Target, the Bacillus swarming motility protein SwrAA (possibly just one domain): MGKKSSTIRKKIFEQLFQEMKKRDNSLHLSNVRVYKGVQFFCIYLANYTEIKHIDEICKIVIEDFFQYLLNNQKQNGMSLSDMKKTISAIQEITNVSSCEHLFDFSLSNLSLWAKLK

Starting antibody Fv: VH: EVQLVESGGDLVKPGGSLKLSCAASGFNFGQYSMSWVRQTPDKRLEWVATIIPGNAFDYYPDTVKGRFTISRDNAKNTLYLQMSSLKSEDTAMYYCTRLLDEGILFLGAMDYWGQGTSVTVSS VL: NIMMTQSPSSLAVSAGEKVTMNCKSSQSLLNSNLKKNFLAWYQQKPGQSPKLLIYWASTRASGVPDRFTGSGSGTDFTLTISSVQTEDLAVYYCHQQLSSYLNTFGGGTKLEIK

The predicted pose of the binder on its target:
């Protein structure tokens, strides 16, 4: 389908990011790197998805964003540590834990670690 | 070392058009928000435009909205400002600026400034 | 919509003296998540481009001498030079970017060295 107008994308970004800030009960957004990562997530949603409200965000959306970060790591400048913290923050803020089995960054998750190499 | 070099400033008549360029080097250009800031003859600084990474969004004050367009070519590490319907109050030194990367896309400071390119709008 | 007012518009001091200049915003510049005031200070020496001195109200940019101190919060901010050097002759600007649509600069404070 056609690309949303710049005005509409800006509005969607602002709405999503304000809602993320409201739901940040564990103060993830007090960390500057996570704050930047979550802004980037909301820009990603506004530009590359049809998502307009935080409650539409589930596992597949977050998985797609993580893959987007990995594929563009050279361009986005995020360390793997910053990516992990950002994804963890997104999962908690969006309450996507009701979408089971998203990301477990424990060392015992060998499947995930193999993908990150 | 970060370098920003503006070019394209000229003398133009009211109603004219002009395109400014800013050659960037020494940093990962595509990952930074970039801005244009102008300094008028009375030495006031006025923000003119901002573009965020990925060409996702561009922002303008009402004074230039609809007349100026910021754009970037990441393959060429070049920032642009297309100006049209120029007015005498657009006379200024135009600076290319990089937004601070230590945190926040929209809520930072401008940590590097070019040397500027001069635009004069006069009949 | 955020107005930035600097005072004084100009001042002259002798080398070695302490200098204080003020910047006031019409709205709080506090980001409630990061707990930072989104206020920056720039120095513009004669014939040069502006140079970032201070960001987040009190954080010195890389390479800025420690005689430059930013302080204040909310709506009232101060730039202090503890012992002015002759090379500090410049106009100093404050600047806010609290939201994506609003960038405003103060009118500047011109510092002269007697």
């Amino acid at each position: 389908m056609g690309k949303k107008s710049s005005t509409i994308r800006k509005k969607i970004f602002e709405q999503l990011f304000q809602e993320m800030k409201k739901r940040d009960n564990s103060l993830h957004l007090s960390n500057v790197r996570v704050y930047k990562g979550v802004q980037f997530f909301c820009i990603y949603l506004a530009n590359y998805t049809e998502i307009k409200h935080i409650d539409e965000i589930c596992k597949i959306v977050i998985e797609d964003f993580f893959q987007y970060l990995l594929n563009n790591q050279k361009q986005n400048g995020m360390s793997l540590s910053d990516m992990k913290k950002t994804i963890s923050a997104i999962q908690e803020i969006t309450n996507v834990s009701s979408c089971e089995h998203l990301f477990d960054f424990s060392l015992s998750n060998l499947s995930l670690w193999a993908k990150l190499k | 070392e970060v370098q920003l070099v503006e070019s394209g400033g000229d003398l133009v008549k009211p109603g004219g058009s002009l395109k400014l360029s800013c050659a960037a080097s020494g940093f990962n250009f595509g990952q930074y928000s970039m801005s244009w800031v102008r300094q008028t003859p009375d030495k006031r600084l006025e923000w003119v435009a901002t573009i965020i990474p990925g060409n996702a969004f561009d922002y303008y004050p009402d004074t230039v909205k609809g007349r100026f367009t910021i754009s970037r070519d990441n393959a060429k590490n070049t920032l642009y400002l297309q100006m049209s319907s120029l007015k005498s109050e657009d006379t200024a030194m135009y600076y290319c600026t990089r937004l601070l990367d230590e945190g926040i896309l929209f809520l930072g400071a401008m940590d590097y400034w070019g040397q500027g390119t001069s635009v004069t709008v006069s009949s | 919509n955020i107005m930035m007012t600097q005072s004084p518009s100009s001042l002259a001091v002798s080398a070695g003296e302490k200098v204080t200049m003020n910047c006031k915003s019409s709205q709080s510049l506090l980001n409630s998540n990061l707990k930072k005031n989104f206020l920056a200070w720039y120095q513009q020496k004669p014939g040069q481009s502006p140079k970032l001195l201070i960001y987040w109200a009190s954080t010195r940019a890389s390479g800025v001498p420690d005689r430059f101190t930013g302080s204040g919060s909310g709506t009232d901010f101060t730039l202090t030079i503890s012992s002015v050097q002759t090379e500090d002759l410049a106009v100093y600007y404050c600047h806010q970017q609290l939201s994506s649509y609003l960038n405003t600069f103060g009118g500047g404070t011109k510092l002269e060295i007697k």

The site is mostly helical. CDR-H2 lies against R9, K10, F13 and I43, CDR-H3 against K36 and Q39, and CDR-H1 against Q75 and N76. CDR-L1 covers K21, L29, S30, V32 and Y35, while CDR-L3 reaches E14.

H: and L: mark the heavy and light chains, each numbered sequentially; unprefixed residues are the target's. All structures and binding effects here come from prediction, not laboratory measurement. Each candidate modifies the incumbent, meaning the best design so far.

## Candidate 1

H:F106→S replaces a CDR-H3 ring that grazes Q39, and L:L34→W enlarges a CDR-L1 leucine packed against S30, V32 and Y35. Relative to the incumbent, this pair probably binds far worse. No reliable pose emerges. Tryptophan may crowd the leucine's spot, but the two effects can't be separated.

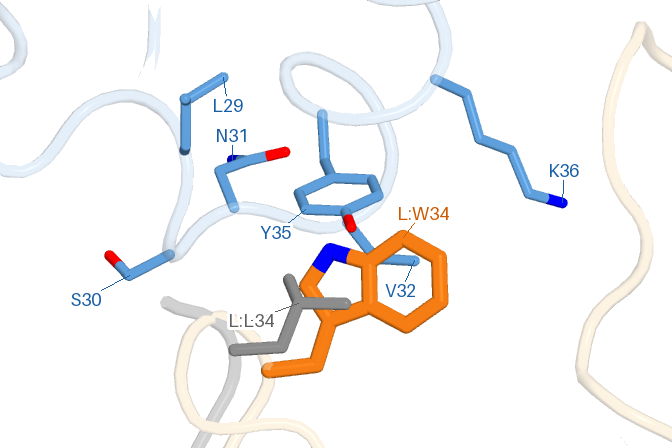
L:L34→W beside S30, V32 and Y35, with the old side chain gray, the new one orange and target residues blue. Here and below, any dashes link polar atoms that lie close in one sampled model; a bond that most other predictions lack is treated as absent in the text.

## Candidate 2

H:F57→V and H:D58→P alter neighbours in CDR-H2. The phenylalanine rests on R9, K10, F13 and I43, and the aspartate's backbone hydrogen-bonds to K10. Together they yield a much looser predicted binder, with no trustworthy placement. Valine has less reach and proline constrains the backbone, so either could be responsible.

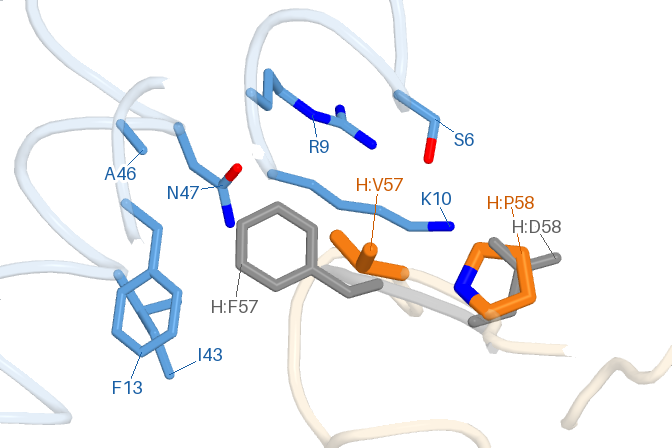
H:F57→V and H:D58→P near R9, K10, F13 and I43, overlaid on the incumbent's pose.

## Candidate 3

H:Y59→F removes the hydroxyl from a CDR-H2 ring lying against K10, and H:F106→S again removes the ring near Q39. Predicted engagement wanes. H:F59 still touches K10, but H:S106 makes no lasting contact. Elsewhere, H:Q31 gains a hydrogen bond to the K74 backbone and L:N33 stops packing against K21. Lost hydrophobic bulk at H:106 is a plausible cause, though the hydroxyl could matter too.

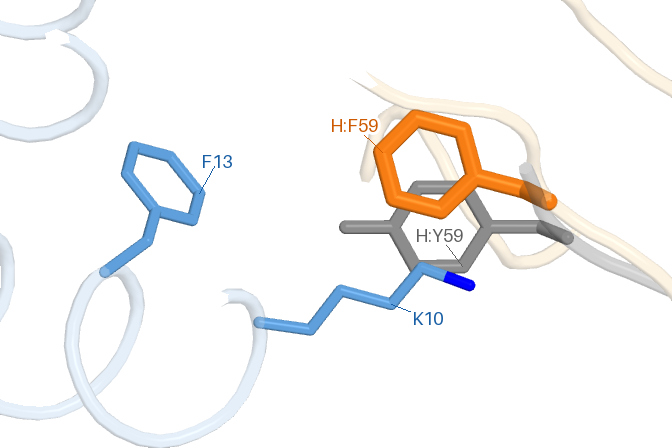
H:Y59→F beside K10 and F13.

## Candidate 4

H:F57→N puts a small amide where the ring meets R9, K10, F13 and I43, while L:N31→S shortens the CDR-L1 residue that hydrogen-bonds to Y35. Under these substitutions, the interface is expected to become much weaker. The Fv finds no convincing pose, perhaps because both contact regions are disturbed at once.

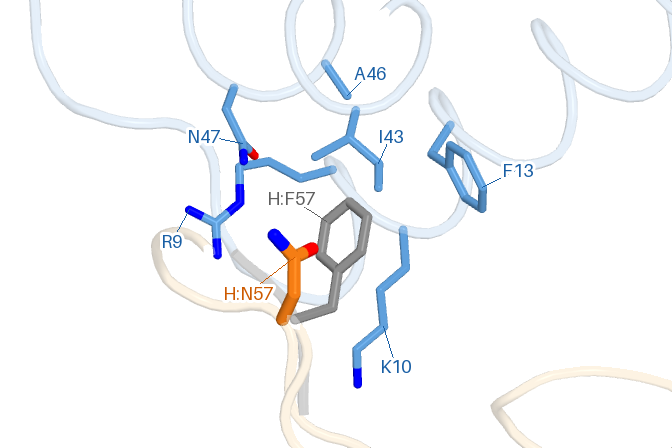
H:F57→N near R9, K10, F13 and I43, overlaid on the incumbent's pose.

## Candidate 5

H:D58→N neutralizes the aspartate whose backbone bonds to K10. Compared with the incumbent, it probably binds far worse, and its placement is uncertain. Asparagine could make the same backbone bond, so that contact doesn't explain the result. My inference is that negative charge helps beside R9 and K10.

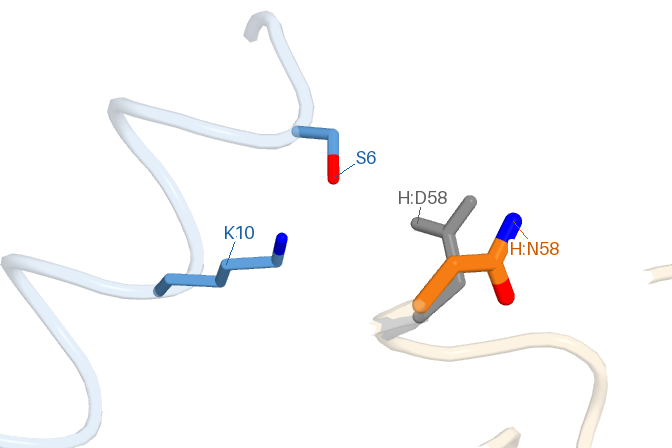
H:D58→N near S6 and K10, overlaid on the incumbent's pose.

## Candidate 6

H:N28→T changes a CDR-H1 residue brushing K74, and H:L107→E changes a CDR-H3 leucine with no consistent target contact. The pair yields a tighter predicted binder and becomes the incumbent.

H:T28 has no regular partner, but H:E107 hydrogen-bonds to Q39. H:L105 also picks up F40, and H:Q31 bonds to the K74 backbone. A carboxylate suits a glutamine's amide, making the glutamate an attractive explanation, but neither substitution is tested alone.

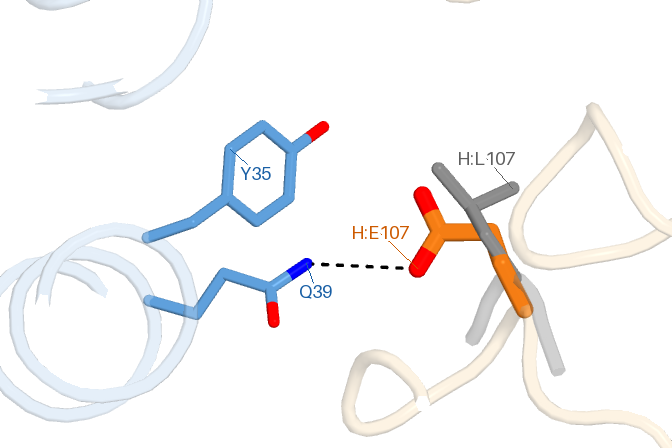
H:L107→E beside Y35 and Q39.

## Candidate 7

H:G30→A adds a methyl where CDR-H1 skims Q75, and H:D58→E lengthens the acid whose backbone bonds to K10. Modelled engagement persists essentially unchanged, so the incumbent stays. Both contacts survive. Alongside the asparagine result, this suggests that charge matters more than length at H:58.

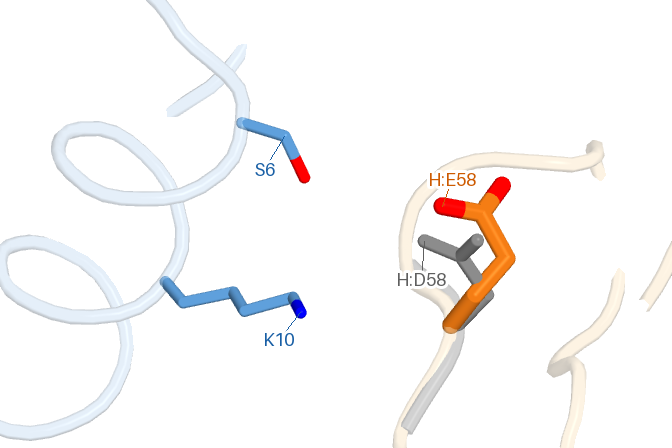
H:D58→E beside S6 and K10.

## Candidate 8

L:N31→G deletes the side chain bonded to Y35, and L:L34→E puts a charge against S30, V32 and Y35. The interface is predicted to become much weaker.

L:E34 forms a salt bridge with K21 and both bonds to and packs on Y35, but leaves S30 and V32. L:G31 holds nothing steadily, and L:N33 trades Y35 packing for a bond to the K21 backbone. The new polar contacts apparently can't repay what is lost.

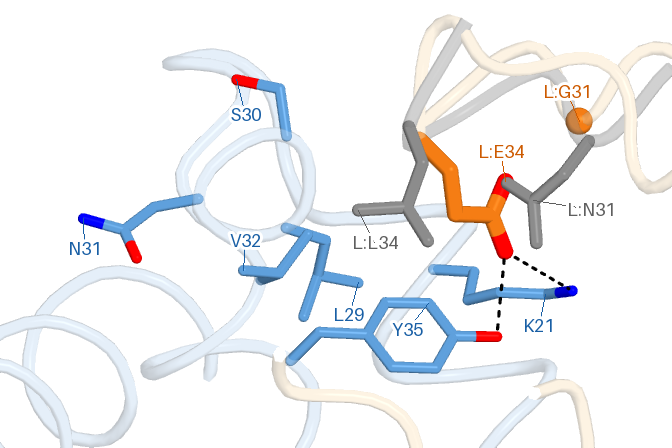
L:L34→E and L:N31→G among K21, S30, V32 and Y35.

## Candidate 9

L:L34→Y alone swaps the leucine on S30, V32 and Y35 for an aromatic ring. Relative to the incumbent, it probably binds far worse. Tyrosine keeps all those partners, while L:N33 again exchanges Y35 for the K21 backbone. The contacts don't explain so large a drop; leucine's compact, nonpolar shape may simply fit better.

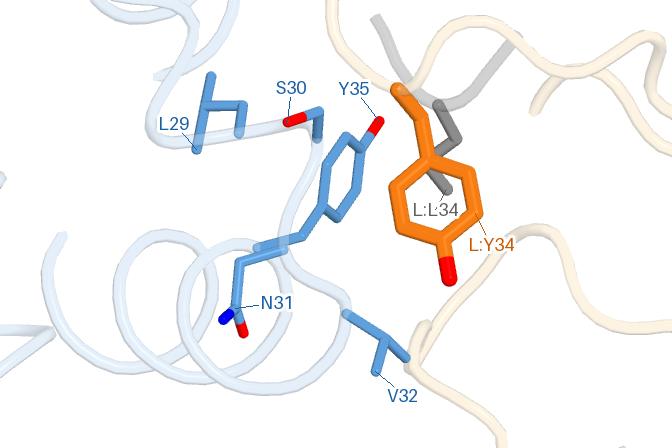
L:L34→Y beside S30, V32 and Y35.

## Candidate 10

H:F57→Q replaces the ring on R9, K10, F13 and I43 with a flexible polar side chain. It yields a far looser predicted binder, without a dependable pose. Here the position is isolated. Phenylalanine likely supplies a broad nonpolar face for F13, I43 and the aliphatic stems of R9 and K10, which glutamine, asparagine and valine can't match.

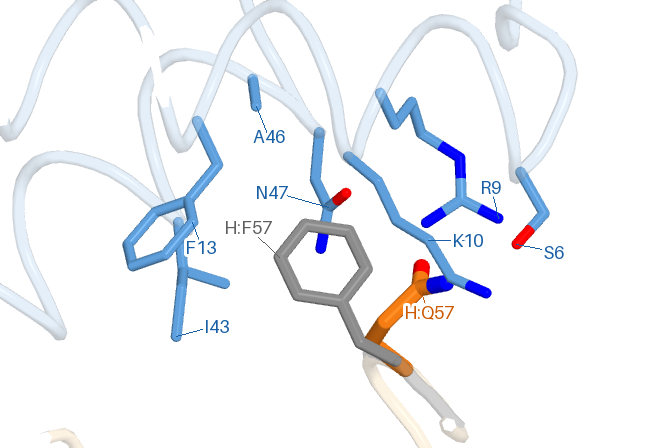
H:F57→Q near R9, K10, F13 and I43, overlaid on the incumbent's pose.

## Candidate 11

H:F106→I replaces a ring that now packs on F13 and Q39, and L:N31→D charges the residue bonded to Y35. Predicted engagement intensifies, and this becomes the incumbent.

H:I106 keeps F13 but lets go of Q39. L:D31 retains the Y35 bond, packs on that ring and adds a salt bridge to K21, while L:N33 shifts from Y35 to the K21 backbone. Unlike in candidate 8, an acid reaches K21 with L:L34 intact. That may be the benefit, though isoleucine could contribute too.

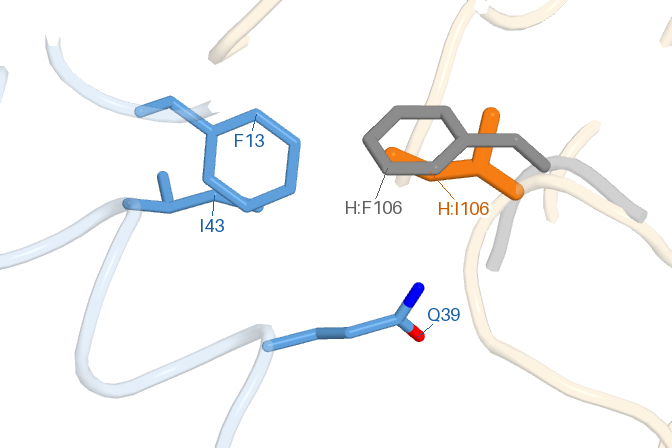
H:F106→I beside F13, Q39 and I43.

## Candidate 12

H:A56→F enlarges a CDR-H2 alanine whose only contact is a backbone hydrogen bond to R9. The interface is expected to become stronger, and the substitution is carried forward.

The R9 bond goes, but the ring packs against F40, I43, N47 and Y48, and H:Q31 gains packing on N76. The likely reason is that phenylalanine covers a largely hydrophobic patch that alanine was too short to reach.

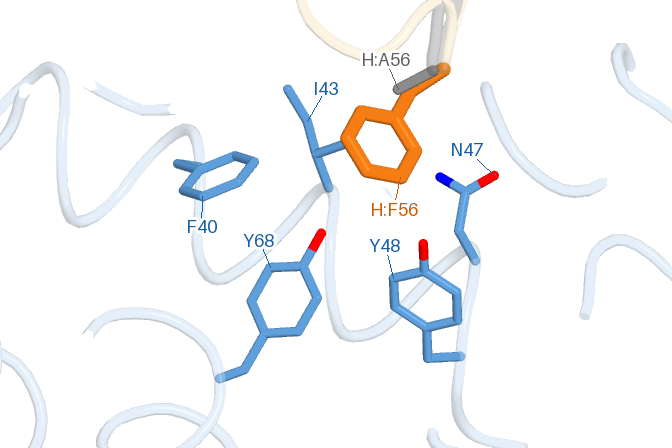
H:A56→F among F40, I43, N47 and Y48.

## Candidate 13

H:F56→R puts a positive charge against F40, I43, N47 and Y48, and L:L34→Y again replaces the leucine on S30, V32 and Y35. Against the incumbent, this probably binds far worse, and no credible pose appears. Arginine looks ill suited to a hydrophobic patch near R9, but the tyrosine was already damaging alone, so arginine's share is unknown.

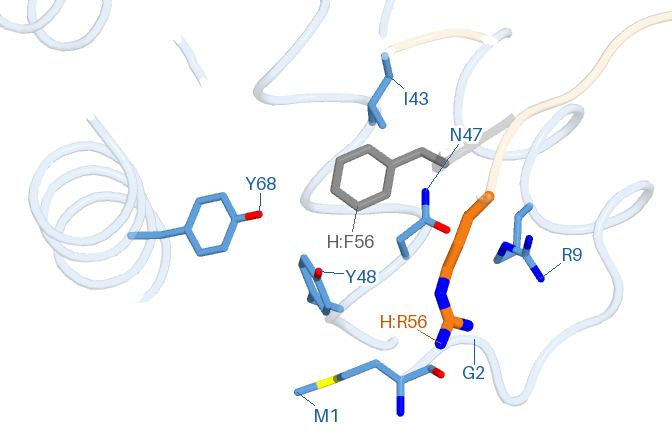
H:F56→R near R9, I43, N47 and Y48, overlaid on the incumbent's pose.

## Candidate 14

H:F57→V shrinks the ring on R9, K10, F13 and I43, and L:Y101→K replaces the CDR-L3 tyrosine hydrogen-bonded to E14. The result is a much looser predicted binder.

The pose shifts, and neither new residue holds the target, so the conceivable lysine salt bridge to E14 never settles in. H:D58 loses K10 and H:Q31 loses its N76 packing. Removing H:F57 could account for much of this, even with H:F56 next door.

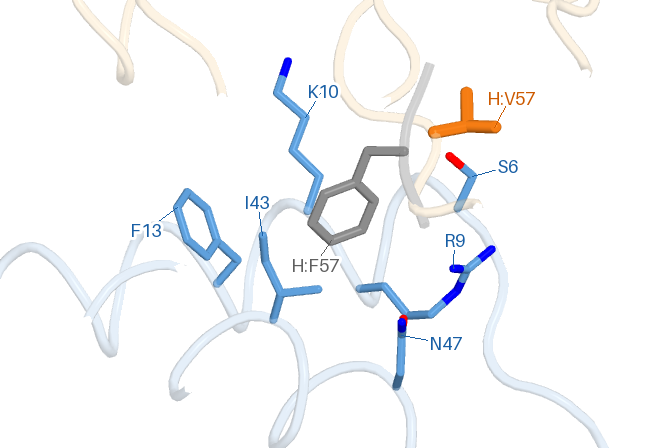
H:F57→V near R9, K10, F13 and I43.

## Candidate 15

H:I104→Y changes a CDR-H3 isoleucine now resting against Y35 and K36. Computed engagement stays about level, and the incumbent remains. Tyrosine packs on F40 instead, apparently exchanging one contact surface for another of similar value.

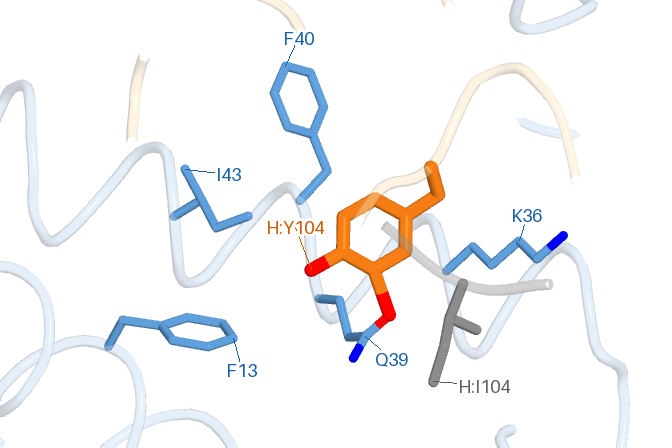
H:I104→Y near K36 and F40, with the previous binder overlaid on the new pose.

## Candidate 16

L:L102→R changes a CDR-L3 leucine with no persistent target contact. The predicted interface becomes neither stronger nor weaker, so the incumbent stands. Arginine finds no partner either, presumably because it sits too far from the target.

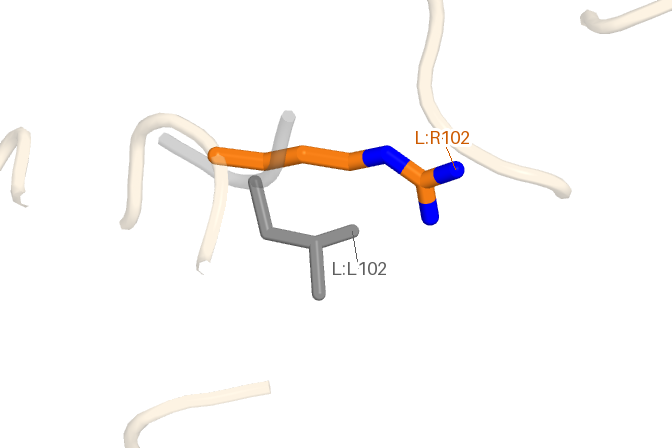
L:L102→R, with no target residue close enough to draw.

## The resulting design

Candidate 12 is the overall best, carrying H:N28→T, H:A56→F, H:F106→I, H:L107→E and L:N31→D. It has a confidently modelled interface and is predicted to bind far better than the start.

Its sequence: VH: EVQLVESGGDLVKPGGSLKLSCAASGFTFGQYSMSWVRQTPDKRLEWVATIIPGNFFDYYPDTVKGRFTISRDNAKNTLYLQMSSLKSEDTAMYYCTRLLDEGILIEGAMDYWGQGTSVTVSS VL: NIMMTQSPSSLAVSAGEKVTMNCKSSQSLLDSNLKKNFLAWYQQKPGQSPKLLIYWASTRASGVPDRFTGSGSGTDFTLTISSVQTEDLAVYYCHQQLSSYLNTFGGGTKLEIK

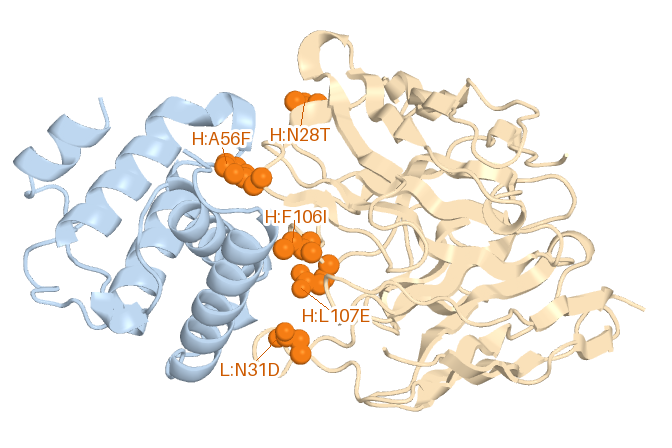
The final complex, with the target pale blue, the binder pale orange and substituted side chains as orange spheres.

The predictions favor two adjacent aromatic rings in CDR-H2: H:F56 on F40, I43, N47 and Y48, and H:F57 on R9, K10, F13 and I43. Beside them, they favor an acid at H:58, near K10.

In CDR-H3, the favored design has hydrophobic residues at H:104 to H:106 and polar partners around them, with H:D101 pairing with K36 and H:E107 with Q39. On the light chain, it has L:D31 bridging K21 and Y35, leucine at L:34 against V32, and L:Y101 bonded to E14. Of the retained substitutions, only H:A56→F shows its predicted benefit in isolation.

The models argue against smaller or polar residues at H:57, neutralizing H:58, and aromatic residues at L:34. Glutamate at L:34 and serine at H:106 also look unfavorable, though they appear only in pairs. H:30, H:104 and L:102 seem to tolerate the changes tried, with no predicted gain.